The target is a flavodoxin-like domain-containing protein from Candidatus Poseidoniales, and the sequence shown may be a single domain of it. The binding site consists mostly of loops, where acidic side chains lie among aromatic and small polar ones. The binder is a 125-residue nanobody, numbered sequentially rather than by an antibody scheme.

Target sequence: MIEKENQIGIYYGSQTGNAELLASDAGALATAYGFENKVAGLDEISVEEFSQNKFVIICTSTWGDGEQPDNAQEMYDMISEVSNDALSGTHFAVLGIGDTAFEMFCESAREWDSLLEQKGGLRTFERAECDVDYEDEADEWLVSTLELMKTEQEKED

Starting nanobody: QVQLQESGGGLVQAGGSLRLSCAASGGTSSIAVVGWFRQAPGKEREFVAASLWSSGSTYYADSVRGRFTISRDNAKNTVYLEMNSLKPEDTAVYYCAAMLKLSEFISRPRFYDFWGQGTQVTVSS

Every structure and binding effect described here is computed, not measured. Mutations are always in the binder, and each mutant is built from and compared with the current lead, the best design up to that point.

## Mutant 1

Problem: True or false: the S55->R mutant is predicted to bind less tightly than the starting design.

Solution: False; it is predicted to bind more tightly. Binder S55, in CDR2, has no lasting contact. Arginine forms salt bridges with target E67 and D70 and hydrogen-bonds to the backbone of target Q68. Its length and positive charge appear to suit this acidic patch. The mutant becomes the current lead.

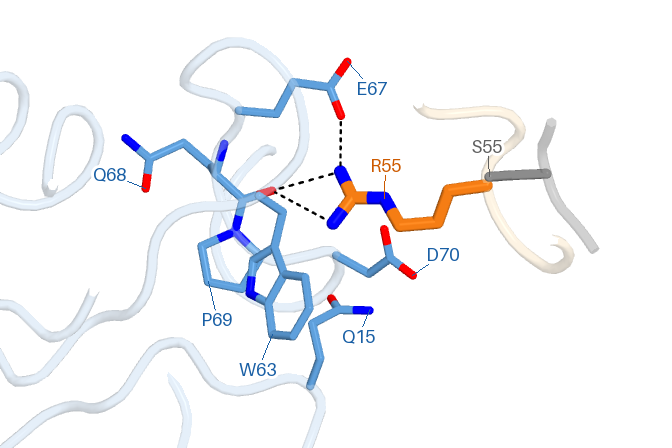
S55->R near target E67, Q68 and D70, with the old binder laid onto the new pose; the old side chain is gray, the new one orange and the target's residues blue. Each close-up shows one of several predicted models, with close polar atoms joined by dashes; the text goes by what most predictions agree on, which may be fewer bonds.

## Mutant 2

Problem: State whether S57->D/R110->S is favourable or unfavourable for predicted binding.

Solution: Strongly favourable. In CDR2, serine 57 only grazes target G64 and E67, whereas aspartate rests against G64, though close to the like charge of E67. In CDR3, position 110 gives up a salt bridge with target D133. These contacts do not explain so large a gain, and neither mutation can be credited alone. Both join the current lead.

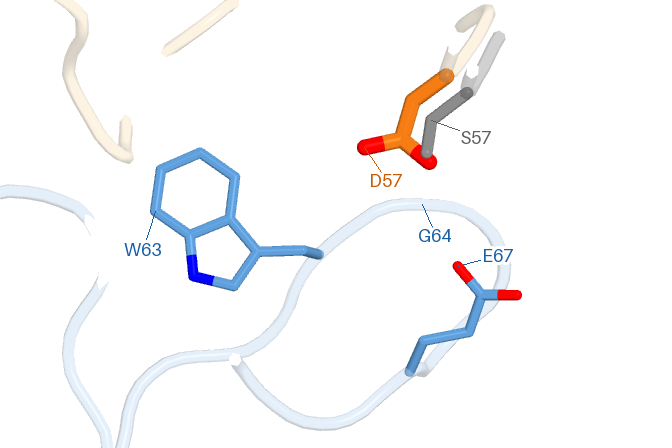
S57->D beside target W63, G64 and E67.

## Mutant 3

Problem: Does L52->R/R55->S favour binding or disfavour it?

Solution: It is predicted to disfavour it heavily. In CDR2, leucine 52 lies against target W63, while arginine there only brushes target Q15, W63 and D70. Serine 55 loses the salt bridges to target E67 and D70, and binder D57 and Y59 lose contacts with target G64. Apparently a nearby positive charge cannot replace one that reaches its partners.

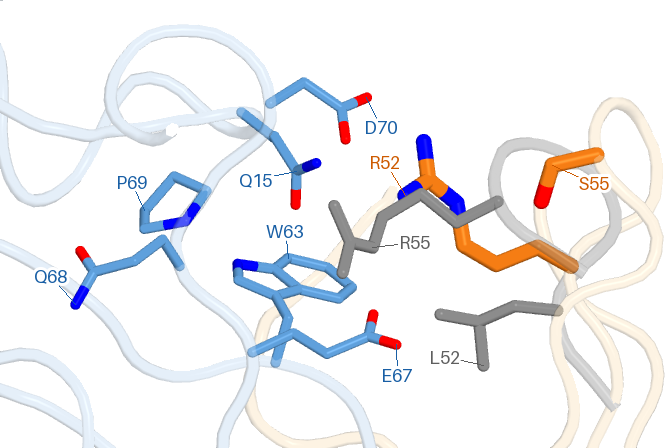
L52->R/R55->S near target Q15, W63, E67 and D70.

## Mutant 4

Problem: What does E104->S/S107->K do to binding?

Solution: It greatly weakens predicted binding, and the nanobody adopts another pose. In the current lead's CDR3, E104 hydrogen-bonds to target T16 and N18, and S107 to target D99. In the mutant, S104 meets target D139 and L142, while K107 meets target S24, D25 and A28. Losing both sets of hydrogen bonds probably unseats the loop.

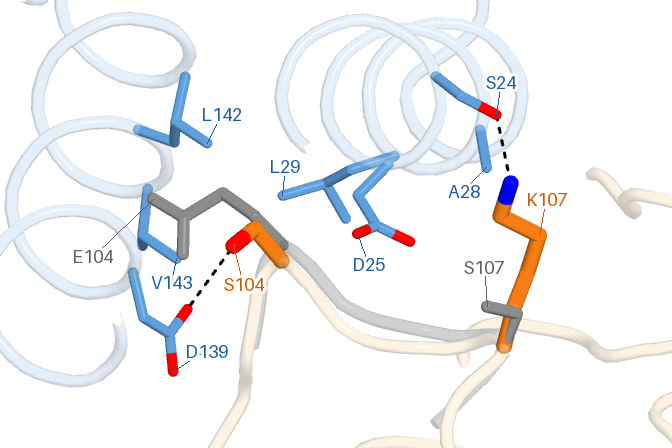
E104->S/S107->K near target S24, D25, A28, D139 and L142, with the old binder laid onto the new pose.

## Mutant 5

Problem: Would R55->E/S107->L be a step backward for this binder?

Solution: Yes, predicted binding worsens sharply. No reliable pose emerges, so only the old contacts offer clues. Glutamate 55 would face the negative charges of target E67 and D70, and leucine 107 lacks the hydroxyl that bonds to target D99. Either could be responsible.

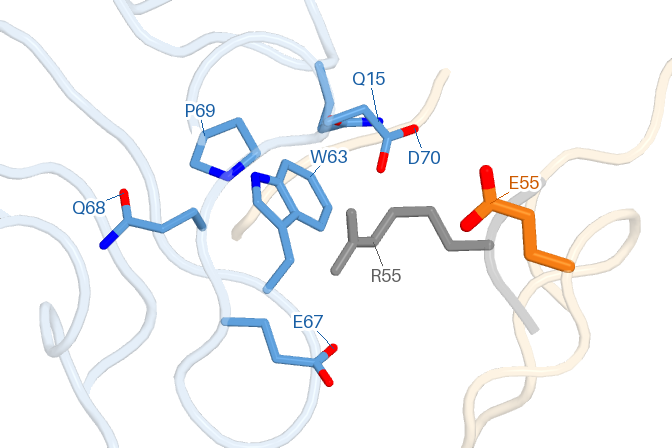
R55->E near target E67 and D70, with the mutant laid onto the earlier design's pose.

## Mutant 6

Problem: True or false: the Y59->H/I106->N mutant is expected to bind less tightly than the current lead.

Solution: True, much less tightly, and its placement is uncertain. Binder Y59, in CDR2, hydrogen-bonds to the backbone of target G64. Both it and binder I106, in CDR3, lean on target F102. Smaller or more polar replacements plausibly cover that aromatic ring less well.

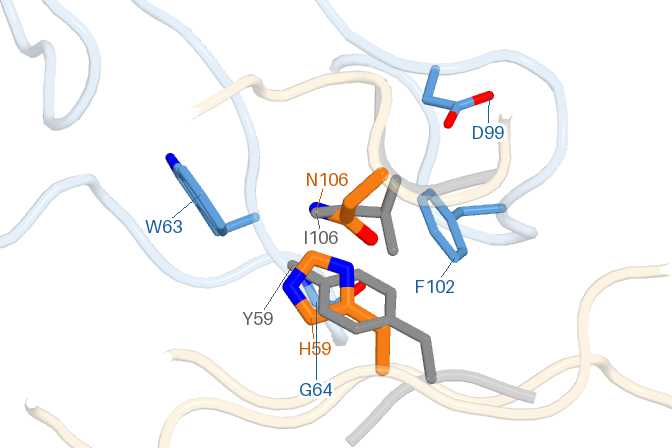
Y59->H/I106->N around target G64, D99 and F102.

## Mutant 7

Problem: State whether R55->G/E104->D is favourable or unfavourable for predicted binding.

Solution: Very unfavourable. Glycine 55 has no side chain to pair with target E67 and D70. Aspartate 104 keeps the hydrogen bonds to target T16 and N18 but, being one carbon shorter, no longer fits against target S61, W63 and I97. Binder D57 and Y59 also lose contacts with target G64, so the damage cannot be assigned to one position.

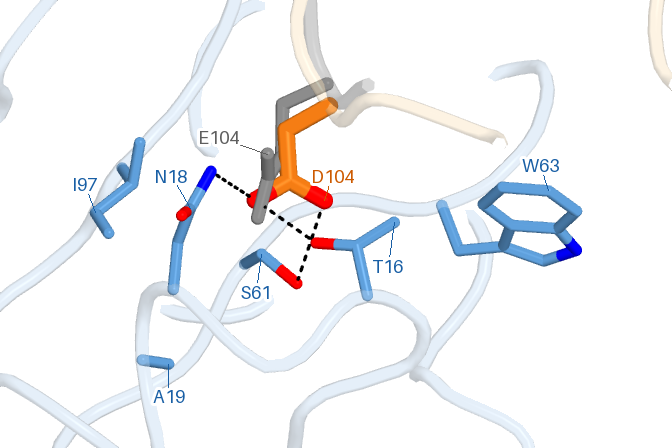
E104->D among target T16, N18, S61, W63 and I97.

## Mutant 8

Problem: Does S103->N favour binding or disfavour it?

Solution: It is predicted to disfavour it. Serine and asparagine at this CDR3 position both make only glancing contact with target T16 and W63, so the contacts do not account for the loss. Perhaps the small serine better suits the loop's shape.

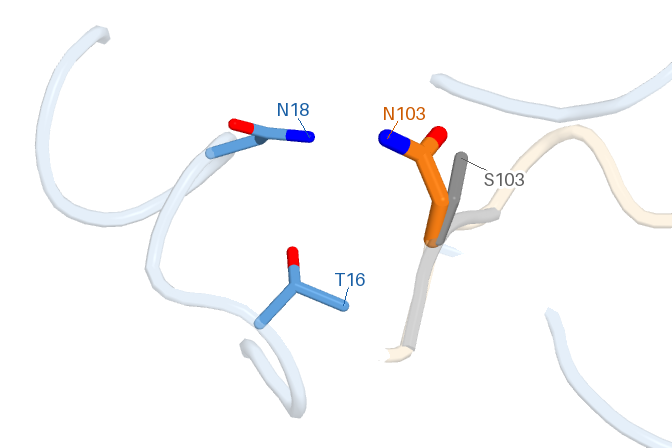
S103->N near target T16 and N18.

## Mutant 9

Problem: What does F105->L/F111->S do to binding?

Solution: It weakens predicted binding severely, leaving no dependable pose. In CDR3, F105 nestles among target I97, G98, D131, V132 and Y134, and F111 also covers target V132. Leucine is greasy but lacks a broad, flat ring, and serine offers little nonpolar surface. Together they probably leave this patch poorly covered.

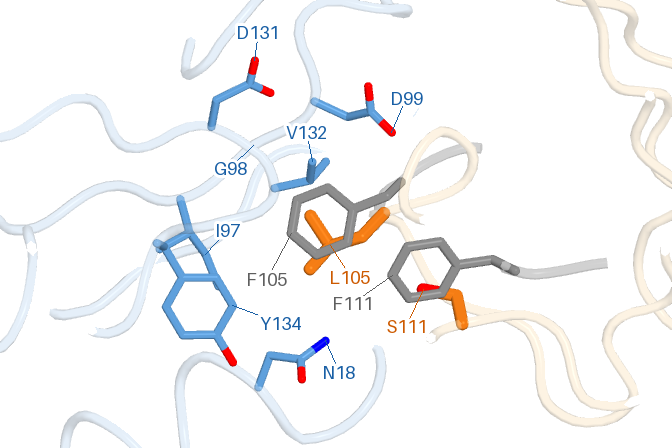
F105->L/F111->S near target I97, G98, V132 and Y134.

## Mutant 10

Problem: Would S103->T/S107->R be a step backward for this binder?

Solution: Yes, a long step backward in predicted binding, with no trustworthy pose. Threonine adds a branch at position 103, which only skims the target. Arginine 107 might seem a natural partner for target D99, but serine already bonds to it at close range and touches target F102. A long side chain may not fit, though the pair of mutations leaves this unproven.

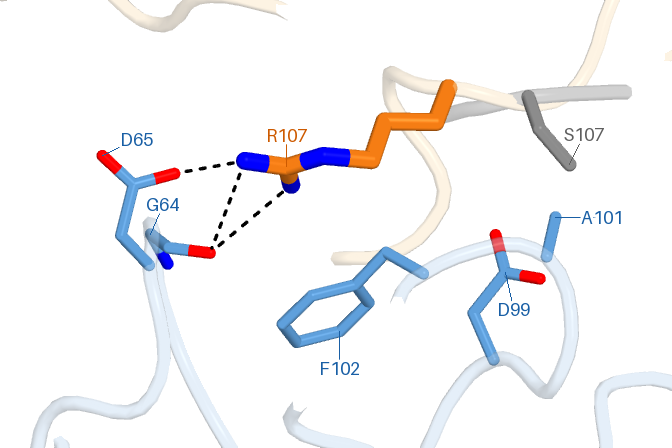
S107->R near target D99 and F102.

## Mutant 11

Problem: True or false: the L52->E/S54->G mutant is predicted to bind less tightly than the current lead.

Solution: False; it is predicted to bind more tightly. Position 52 loses its contact with target W63, and position 54 has no persistent contact before or after. Nearby, binder R55 leaves target Q15 and settles against target D70. The mutations may reshape CDR2 to seat that arginine better, but their separate effects are unknown. Both enter the current lead.

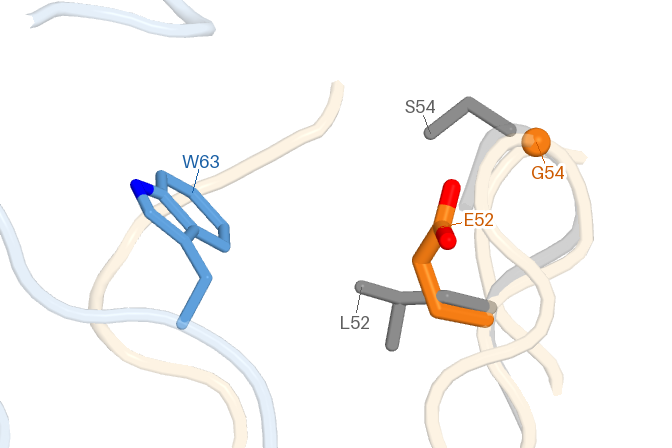
L52->E/S54->G near target W63.

## Mutant 12

Problem: State whether R55->G/E104->D, applied now to the lead carrying E52 and G54, is favourable or unfavourable for predicted binding.

Solution: Again very unfavourable. Glycine forfeits everything R55 does: salt bridges to target E67 and D70, a hydrogen bond to the target Q68 backbone, and contact with target W63. Aspartate 104 still bonds to target T16 and N18 and this time touches W63, but misses target S61 and I97. The altered CDR2 does not rescue this pair.

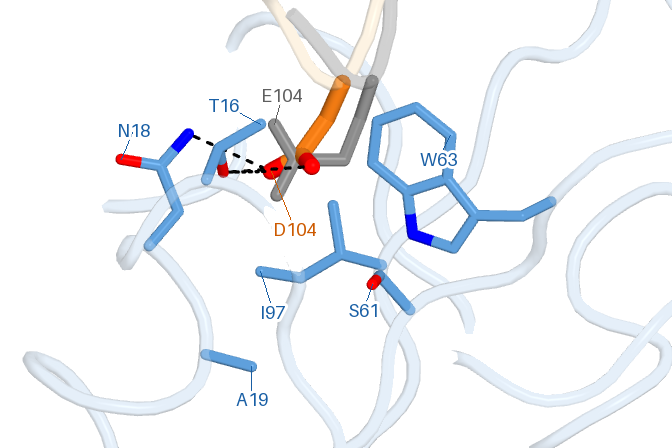
E104->D beside target T16, N18, S61, W63 and I97.

## Mutant 13

Problem: Does E104->L/F111->M favour binding or disfavour it?

Solution: It is predicted to disfavour it strongly, and no convincing pose is found. Leucine 104 cannot make glutamate's hydrogen bonds to target T16 and N18, while methionine 111 replaces the ring on target V132 with a flexible chain. Burying polar target groups without partners would be costly, which may be part of the reason.

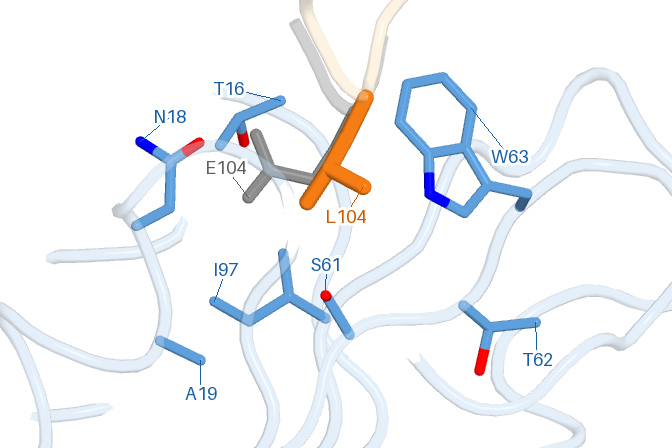
E104->L among target T16, N18, S61 and W63.

## Mutant 14

Problem: What does E104->Q/R108->N do to binding?

Solution: It weakens predicted binding substantially. Glutamine 104 hydrogen-bonds to target N18, S61 and the I97 backbone, but loses target T16. Asparagine 108, in CDR3, gives up the salt bridge to target D131 and just grazes target V132. Binder R55, Y59 and F105 shed contacts too. New hydrogen bonds seem not to compensate for removing the two charges, although either removal could dominate.

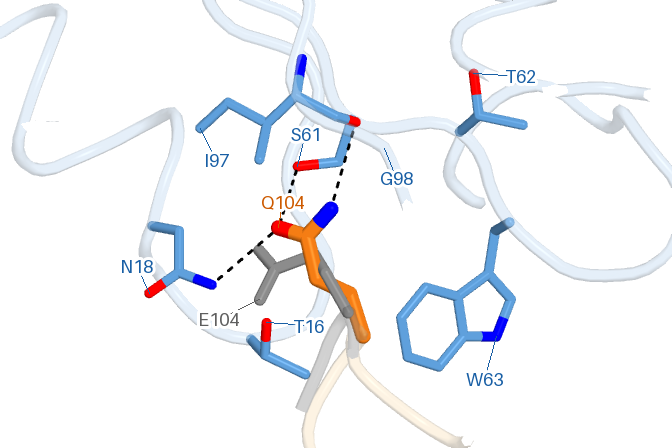
E104->Q among target T16, N18, S61, W63 and I97.

## Mutant 15

Problem: Would D57->E/Y59->W be a step backward for this binder?

Solution: Yes, predicted binding becomes far worse. Glutamate 57 loses contact with target G64 yet stays near the like charge of target E67. Tryptophan 59 adds contact with target W63 but drops tyrosine's hydrogen bond to the G64 backbone. Binder R55 also loses its bonds to target E67 and Q68, suggesting that the extra bulk displaces CDR2.

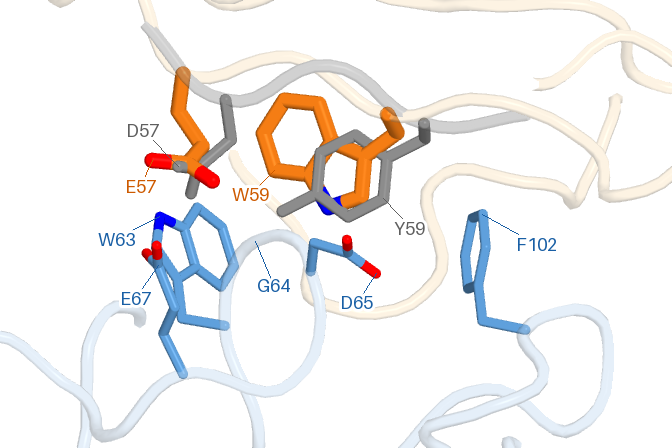
D57->E/Y59->W near target W63, G64, E67 and F102.

## Mutant 16

Problem: True or false: the F105->M mutant is expected to bind less tightly than the current lead.

Solution: True, by a wide margin, and the pose is no longer reliable. Here the loss belongs to position 105 alone. Methionine is hydrophobic, but it probably cannot fill the space among target I97, G98, V132 and Y134 as a rigid ring does. This agrees with the earlier leucine mutant.

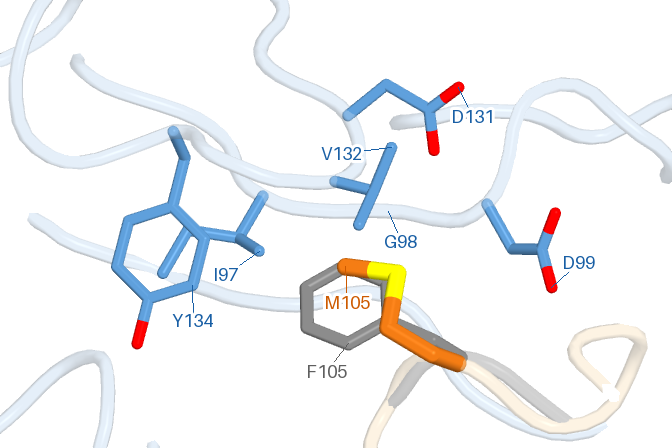
F105->M among target I97, G98, V132 and Y134.

## Mutant 17

Problem: State whether S103->R/I106->Y is favourable or unfavourable for predicted binding.

Solution: Highly unfavourable, with no credible pose. Binder S103 lies lightly against target T16 and W63, while binder I106 touches target F102 and bonds through its backbone to target D99. Both replacements are larger and may crowd CDR3 out of position.

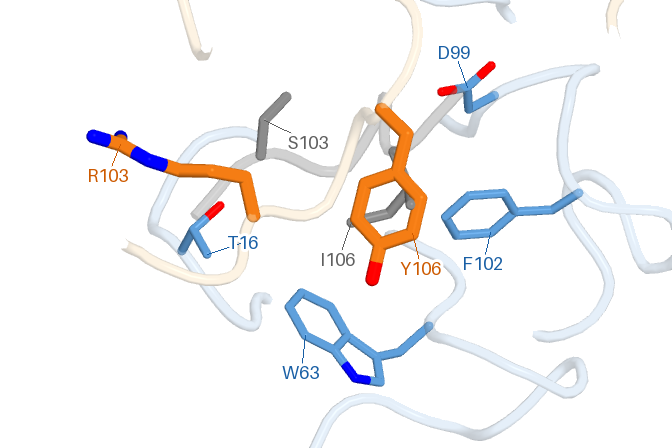
S103->R/I106->Y near target T16, W63, D99 and F102.

## What the target wants

The best design overall is mutant 11, carrying L52->E/S54->G/S55->R/S57->D/R110->S. It is predicted to bind far better than the starting nanobody, and its interface is modelled with confidence.

Final sequence: QVQLQESGGGLVQAGGSLRLSCAASGGTSSIAVVGWFRQAPGKEREFVAASEWGRGDTYYADSVRGRFTISRDNAKNTVYLEMNSLKPEDTAVYYCAAMLKLSEFISRPSFYDFWGQGTQVTVSS

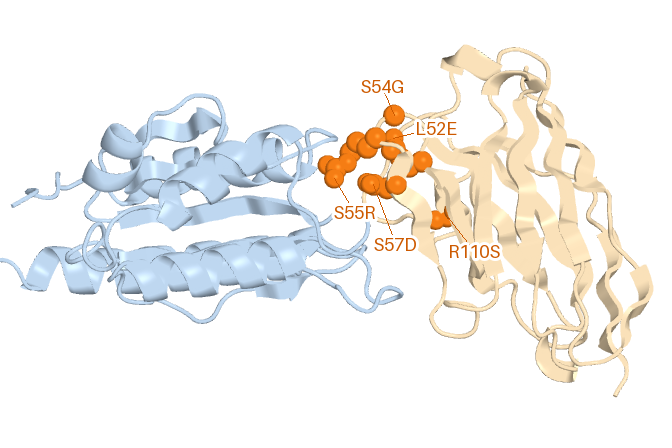
The whole final complex, with the target pale blue, the binder pale orange and the side chains that differ from the start shown as orange spheres.

In CDR3, the predictions favour an aromatic ring at 105, against target I97, V132 and Y134, and a full-length glutamate at 104, bonding to target T16 and N18. They also favour keeping a small serine at 103, I106 against target F102, S107 bonded to target D99, R108 paired with target D131, and F111 over target V132. Only 103 and 105 are tested singly in this loop, so the other preferences are less certain.

In CDR2, they favour arginine at 55 to reach target E67 and D70, and tyrosine at 59 to engage target G64 and F102. E52, G54, D57 and the CDR3 residue S110 come from beneficial pairs, with their individual roles unresolved. Binder F47, R65 and L102 add untested contacts with target F102, D65 and W63, respectively.

The predictions argue against removing or reversing the charge at 55, shortening or neutralising E104, replacing the ring at 105, and enlarging 103 or 107. Although the site is acidic, adding positive charge indiscriminately is not favoured: it appears to help where the side chain reaches an acid without disturbing the loops.